Side-chain replacements in a nanobody against a Bacillus SMI1/KNR4 family protein

The surface that the binder covers is formed from helices, strands and loops of its target, an SMI1/KNR4 family protein from Bacillus. It presents a tryptophan, two tyrosines and several aliphatic side chains, together with charged and polar residues. The binder is a nanobody (VHH) of 121 residues. All structures and binding effects described here are computed, and none is an experimental measurement.

Target sequence: MINLPQIPHLHMNEPASDKHIKEAESQLNMVLPDAYKNLLKQTNGCSVGGDVLLYGTVDITERNATWEVQQYASGYVAIGDDGGGQVLLMRLVEEEKGMDC

Starting nanobody: QVQLQESGGGLVQAGGSLRLSCTYSGQTSSIFMLGWFRQAPGKERETVATIITIDDYAQYADAVKGRFTISRDNAKDTVYLEMNSLKPEDTAVYYCASAWFSREPPVKYNWGQGTQVTVSS

The predicted pose of the binder on its target:
């Protein structure tokens, strides 16, 4: 769970609408993790300390294509990066089948 | 840069077991994946097993599922490959690798020097 009040130097945007979130999921052909969607409903992407970018609905599809996440880390989605090659990955939660979600 | 050093290879009879180890050091915070790869004579290098570092989720090539296990001890900066029920077709040079995201190409690898595994009939 990302806790926004504990992140110093946070720069926030307007919240994402449910429609924009659904459009991003459609473009990615995936269901985004609930923790990331909750962040989007608070801020549609954000910048932390001027170095870390957490993606909004406008950027996430292009960024995942650019990193080729589906090829190199199948089952994950990139939700941000630090501009220096550290990419923030979240594992996609599959339907309930006994996994430790 | 990340440096990788494999150990544990050797000659083993079919049906036997080996454990490979790989220590990694350097700029390790950017690594998103660690893995074992192999190359048999006259063949292309192929993936054996990978682990994603955020949650240590492992994936395996079909040819080794149920026989090989990848694991990581992050306190020791070491990734392991436990190989059981070895077959002659597992004979290859085994490489440890780390991967990180970059812009061109999207993913870069650092490779160890490799360790020979030979499985005799």

Numbering is sequential along each chain and follows no antibody scheme. In the starting design, which is the first lead, all three binding loops (CDRs) reach the target. F32 of CDR1 lies against target Y72, A73 and L89. In CDR2, I52, D55 and Y57 together cover target Y76 and R91. In CDR3, F101, P106 and V107 span target W67, E68, Y72, V87 and L89, while R103 sits near target R63.

The first design, F101->L with P106->V, seems in the prediction to hurt binding greatly. In the current lead, F101 rests on target W67, V87 and L89, and P106 on target W67 and E68; the variant cannot be placed reliably on the target. Both new residues are hydrophobic, so the loss may reflect side-chain shape or loop conformation, though neither replacement can be singled out.

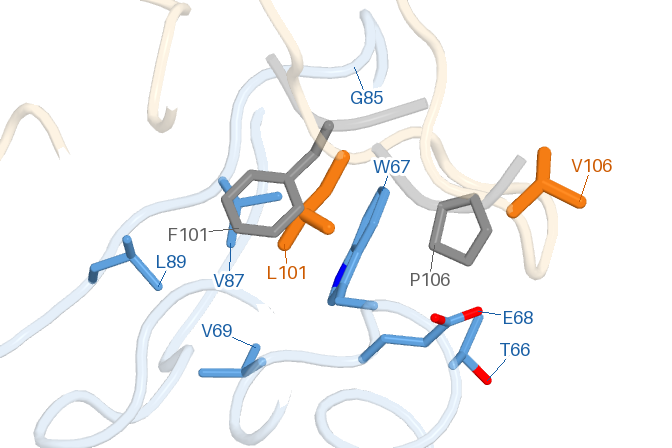
Binder F101->L and P106->V, with old side chains in gray, new ones in orange and target residues, including W67, E68, V87 and L89, in blue. Here and below, any dashes link polar atoms that lie close in one sampled model; the discussion ignores those that don't recur across predictions.

As a result of D55->M and R103->A, much of the predicted affinity is lost. Binder D55 lies against target Y76, hydrogen-bonds to it and forms a salt bridge with target R91, whereas binder R103 is close to the like charge of target R63. No dependable pose emerges for the pair. Any relief from removing the arginine may be outweighed by losing the polar bonds of the aspartate.

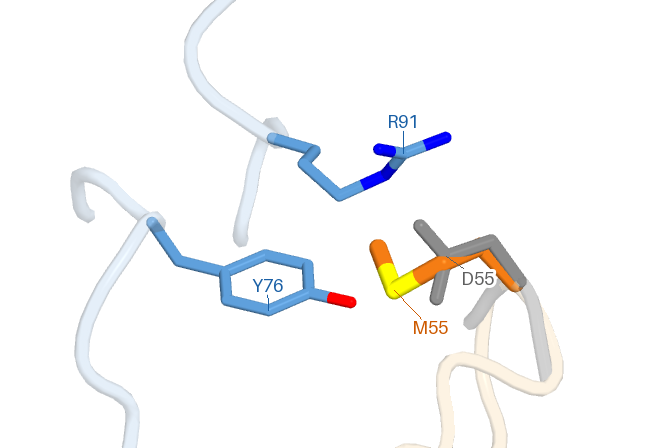
Binder D55->M, laid onto the earlier pose, with target Y76 and R91.

For D55->P alone, the predicted binding outlook is strongly negative. Proline can supply neither the hydrogen bond to target Y76 nor the salt bridge to target R91, and the placement of the nanobody becomes uncertain. The missing carboxylate is a plausible cause, although proline may also distort the backbone of CDR2.

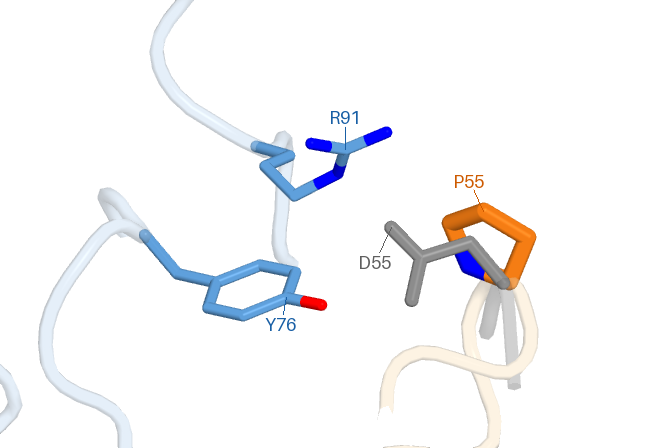
Binder D55->P, laid onto the earlier pose, with target Y76 and R91.

With V107->T in CDR3, modelled binding drops sharply. The valine sits against the ring of target Y72, while the threonine variant has no well-defined bound position. Threonine is nearly the same shape as valine, with a hydroxyl in place of a methyl group, which suggests that this contact tolerates polarity poorly.

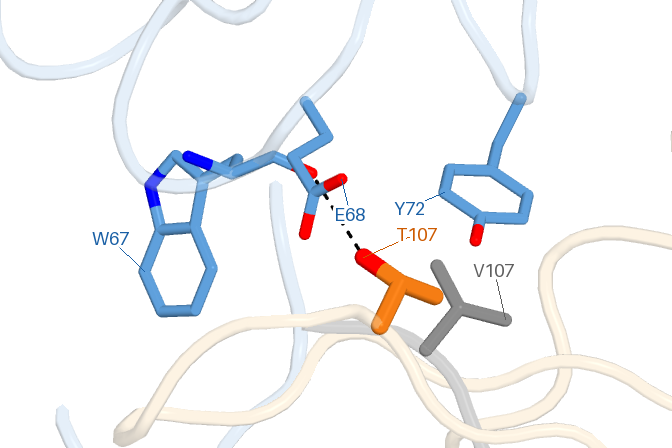
Binder V107->T beside target W67, E68 and Y72.

After F101->I, the predicted affinity is far lower. The phenylalanine contacts with target W67, V87 and L89 give way to an unresolved complex. Because this replacement is made alone, it indicates that hydrophobicity is insufficient at binder position 101. A flat ring probably spans this patch in a way that isoleucine, and perhaps the earlier leucine, cannot.

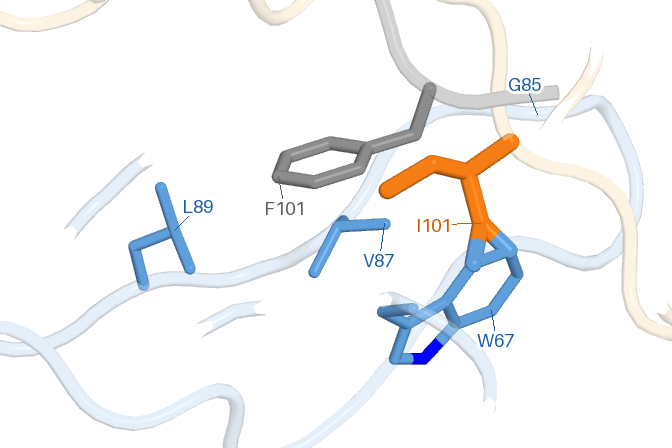
Binder F101->I among target W67, G85, V87 and L89.

The combination of F32->V and Y57->T appears to weaken modelled binding severely. Binder F32 ordinarily meets target Y72, A73 and L89, and binder Y57 lies along target R91. With both rings exchanged for short, branched side chains, no convincing arrangement is found. Lost reach at either site, or at both, could account for this.

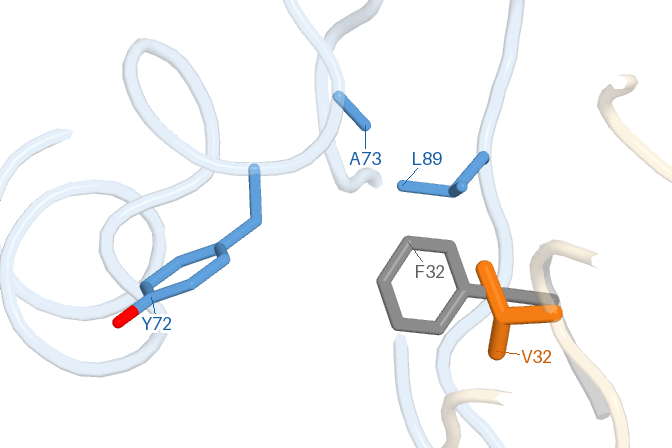
Binder F32->V, superposed on the earlier pose, with target Y72, A73 and L89.

As a result of M33->R in CDR1 and S102->F in CDR3, predicted affinity is lost to a large degree. The original residues only graze the target, M33 at Y72 and S102 at W67, yet the variant has no trustworthy pose. Such marginal contacts do not explain the loss, though the added charge or bulk may be hard to accommodate.

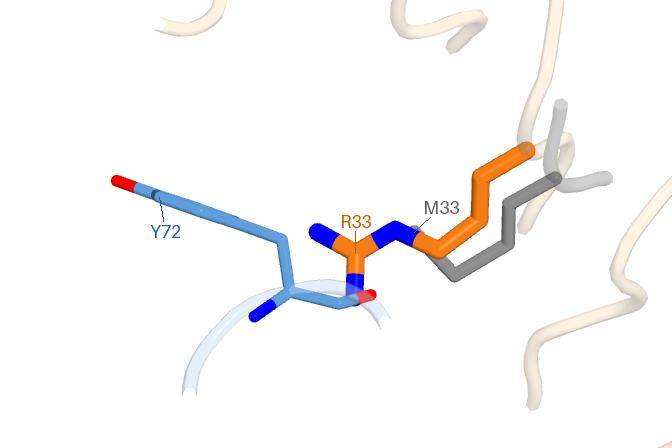
Binder M33->R beside target Y72.

For S102->G with V107->L, the computed outlook for binding is very poor. In the current lead, S102 brushes target W67 and V107 rests on target Y72; their replacements cannot be located with any assurance. Glycine may loosen CDR3, and leucine may fit the tyrosine less well than the compact valine, but the two effects cannot be separated.

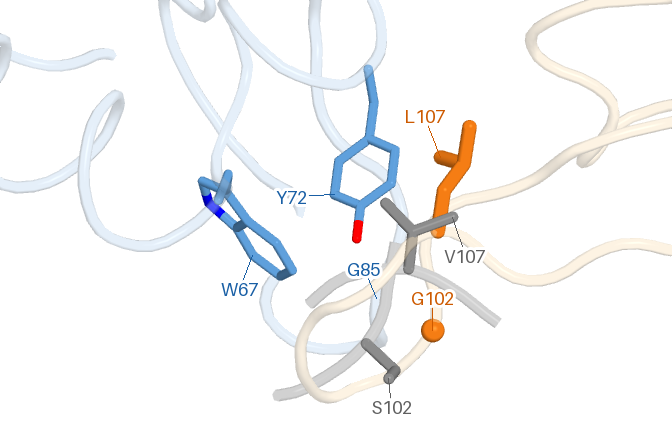
Binder V107->L and S102->G with target W67, Y72 and G85.

When Y57->S is tried alone, binding falls steeply in the model. The tyrosine lies against target R91, and with serine the nanobody finds no clear docking position. An aromatic ring offers a broad face to an arginine side chain, and serine is probably too small to substitute for it.

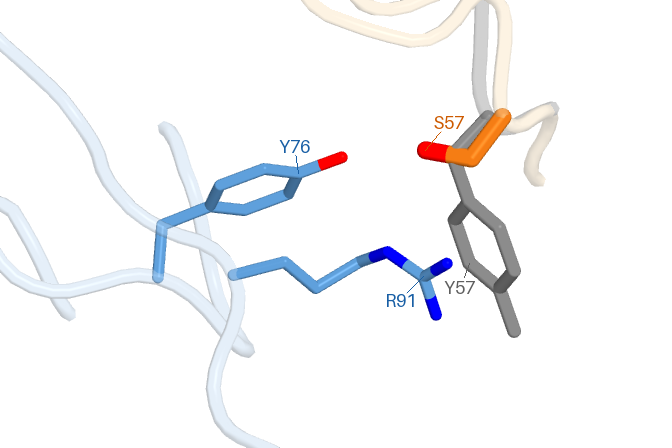
Binder Y57->S, laid onto the earlier pose, with target Y76 and R91.

After Y57->N and P106->M, the expected affinity is much lower. The former contacts, binder Y57 with target R91 and binder P106 with target W67 and E68, have no reliable counterpart in the variant. The result is consistent with a need for a ring at position 57, although the long methionine could also be responsible. The starting design remains the current lead.

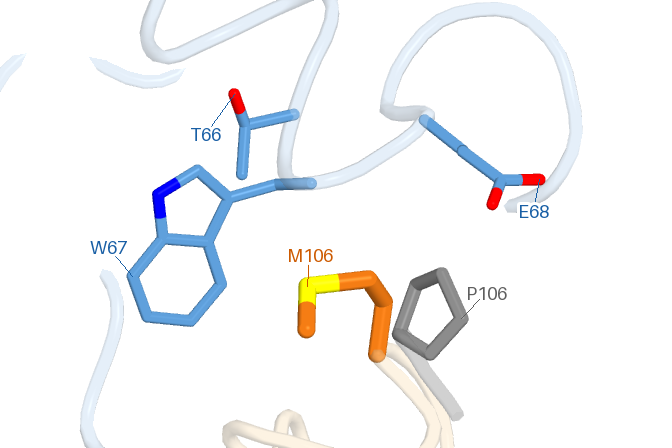
Binder P106->M beside target T66, W67 and E68.

Pairing Y57->H with P106->A seems to help predicted binding. The contact partners are unchanged: binder H57 lies against target R91, and binder A106 against target W67 and E68. Histidine retains a flat aromatic ring, which threonine, serine and asparagine lack, while alanine stays small and releases the backbone constraint of proline. This design alone cannot apportion the gain. It becomes the current lead, and both replacements are carried forward.

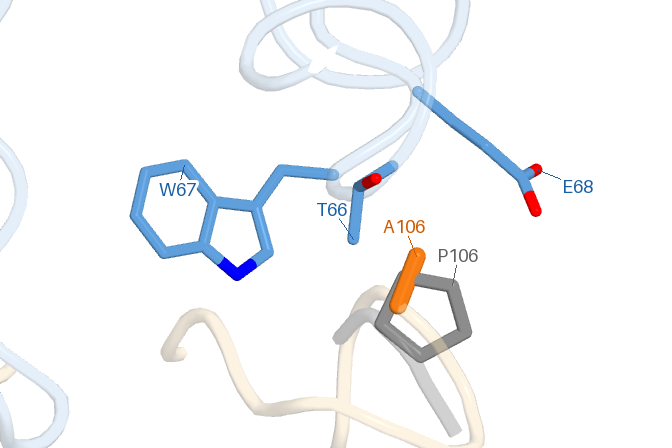
Binder P106->A beside target T66, W67 and E68.

As a result of I52->F in CDR2, predicted affinity is gained. Isoleucine contacts target Y76, and phenylalanine keeps that contact while also reaching target A73. The larger ring probably covers more nonpolar surface and makes a suitable neighbour for the tyrosine. F52 joins H57 and A106 in the current lead.

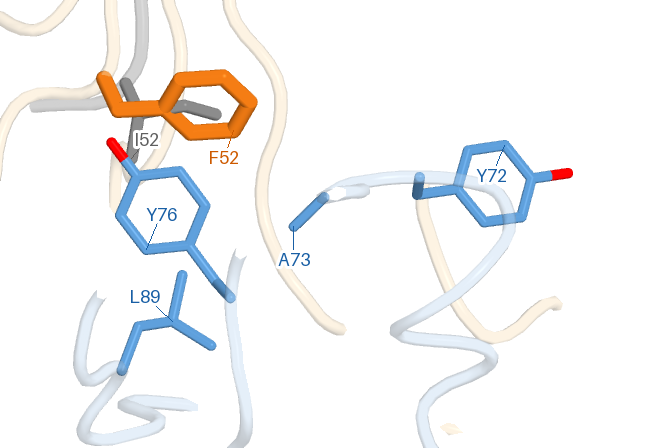
Binder I52->F among target Y72, A73, Y76 and L89.

For H57->R with A106->P, the modelled binding outlook is strongly unfavorable. Binder R57 still lies against target R91, but now brings a positive charge close to it, and the restored proline meets target W67 and E68 as alanine does. Elsewhere, binder I54 gains a contact with target L89, while binder Q59 loses a hydrogen bond that it makes in the current lead to the backbone of target S74. Repulsion between the arginines may shift CDR2, although the proline may share in the loss.

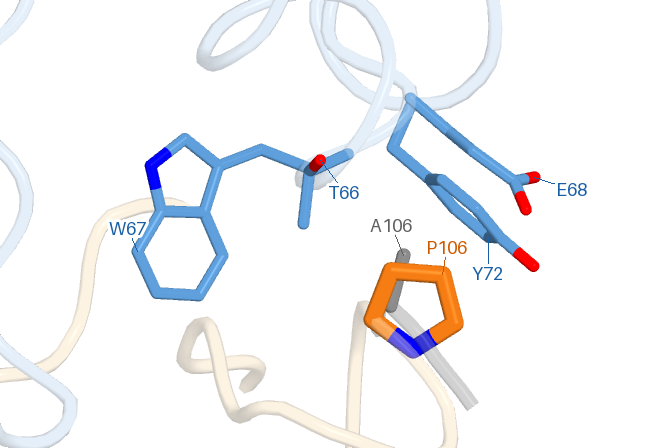
Binder A106->P with target T66, W67, E68 and Y72.

With A106->P alone, modelled binding drops. Both residues touch target W67 and E68, so the contacts do not explain the difference; alanine may simply let CDR3 settle more comfortably. This comparison isolates an advantage of alanine over proline. Since the loss is smaller than in the preceding design, it also implies that arginine at binder position 57 carries a cost of its own.

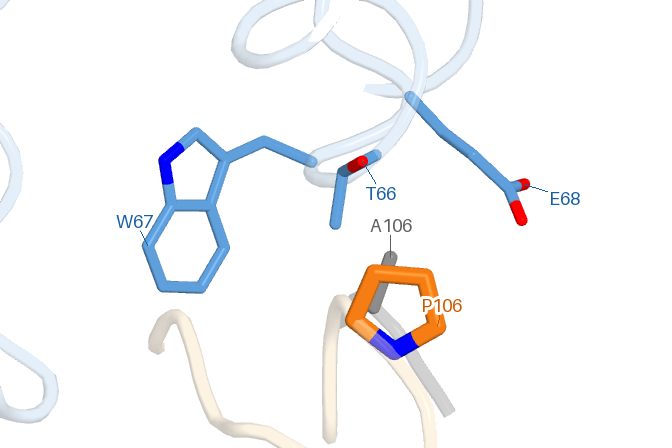
Binder A106->P beside target T66, W67 and E68.

After D55->Y, the computed affinity is far lower. The aspartate hydrogen-bonds to target Y76 and pairs with the charge of target R91, whereas the tyrosine variant yields no credible complex. Methionine, proline and tyrosine differ widely in shape, yet all lack a negative charge and all appear in much poorer designs, which points to the carboxylate as the important feature.

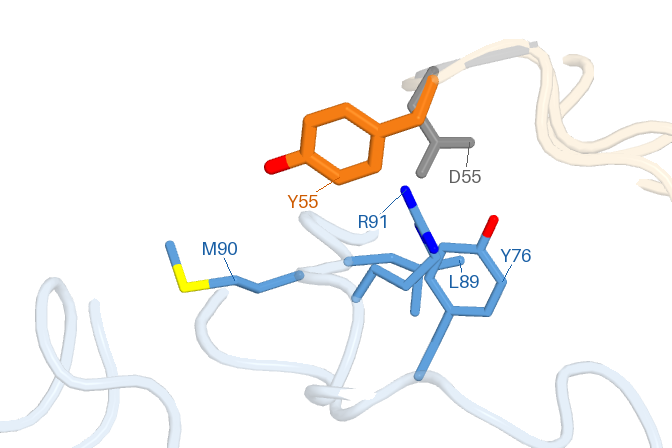
Binder D55->Y, superposed on the earlier pose, with target Y76, L89, M90 and R91.

The replacement F52->R seems to harm predicted binding greatly. Phenylalanine rests on target A73 and Y76, and with arginine the bound orientation is undetermined. A flexible, charged side chain probably suits this site poorly, given that it accepts the nonpolar isoleucine and phenylalanine.

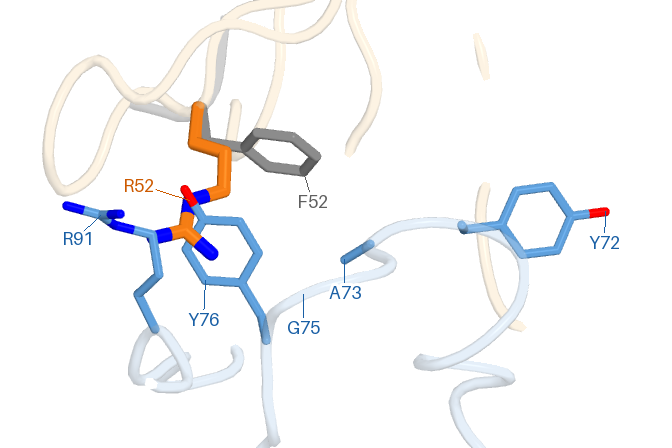
Binder F52->R, laid onto the earlier pose, with target Y72, A73, Y76 and R91.

As a result of S29->Q in CDR1 and V107->W in CDR3, a large part of the expected affinity is lost. Binder S29 makes only glancing contact with target Q86, while binder V107 sits against target Y72, and the variant cannot be positioned with confidence. Tryptophan may be too bulky for the space that valine fills, though a contribution from the glutamine cannot be excluded.

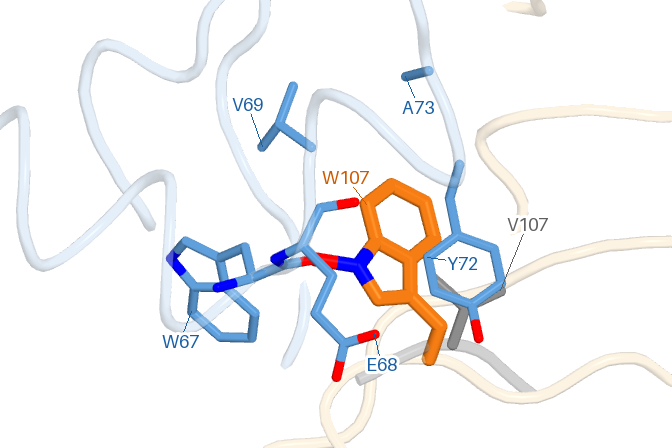
Binder V107->W among target W67, E68, V69, Y72 and A73.

The best design overall carries I52->F, Y57->H and P106->A. It is predicted to bind far better than the starting nanobody, although its interface is modelled with only moderate confidence.

Final nanobody: QVQLQESGGGLVQAGGSLRLSCTYSGQTSSIFMLGWFRQAPGKERETVATIFTIDDHAQYADAVKGRFTISRDNAKDTVYLEMNSLKPEDTAVYYCASAWFSREPAVKYNWGQGTQVTVSS

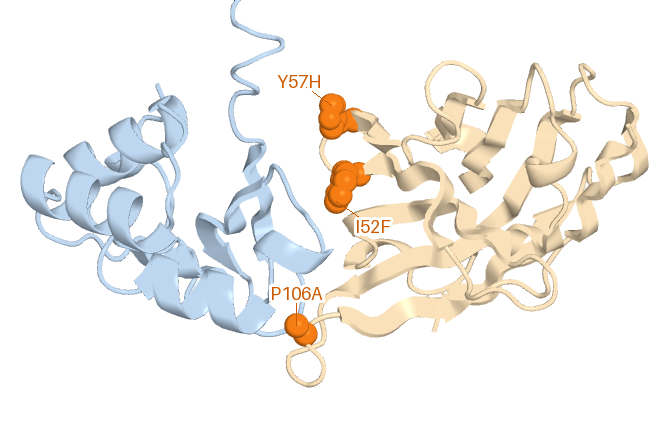
The whole final complex, with the target in pale blue, the binder in pale orange and the side chains that differ from the start as orange spheres.

The predictions favor a binder that sets aromatic rings against the nonpolar parts of this surface and an acidic group against target R91. In CDR2, this means phenylalanine at position 52, covering target A73 and Y76; aspartate at 55, bonding to target Y76 and R91; and a ring such as histidine or tyrosine at 57, lying along the same arginine. In CDR3, it means phenylalanine at 101 over target W67, V87 and L89, alanine in preference to proline at 106 beside target W67 and E68, and a compact, nonpolar valine at 107 against target Y72. The final interface also includes binder F32 on target Y72 and L89, binder Y109 on target Y72, binder R103 on target W67 and the hydrogen bond from binder Q59 to the backbone of target S74, though none of these is tested alone.

In the binder, the predictions disfavor removing the carboxylate at 55, giving up the ring at 57 or 101, placing arginine at 52 or 57, and making 107 polar. Larger side chains at 106 and 107 also appear unpromising, but that evidence comes only from paired replacements. The changes favored against this target keep the existing contacts and their chemical character while adjusting the fit.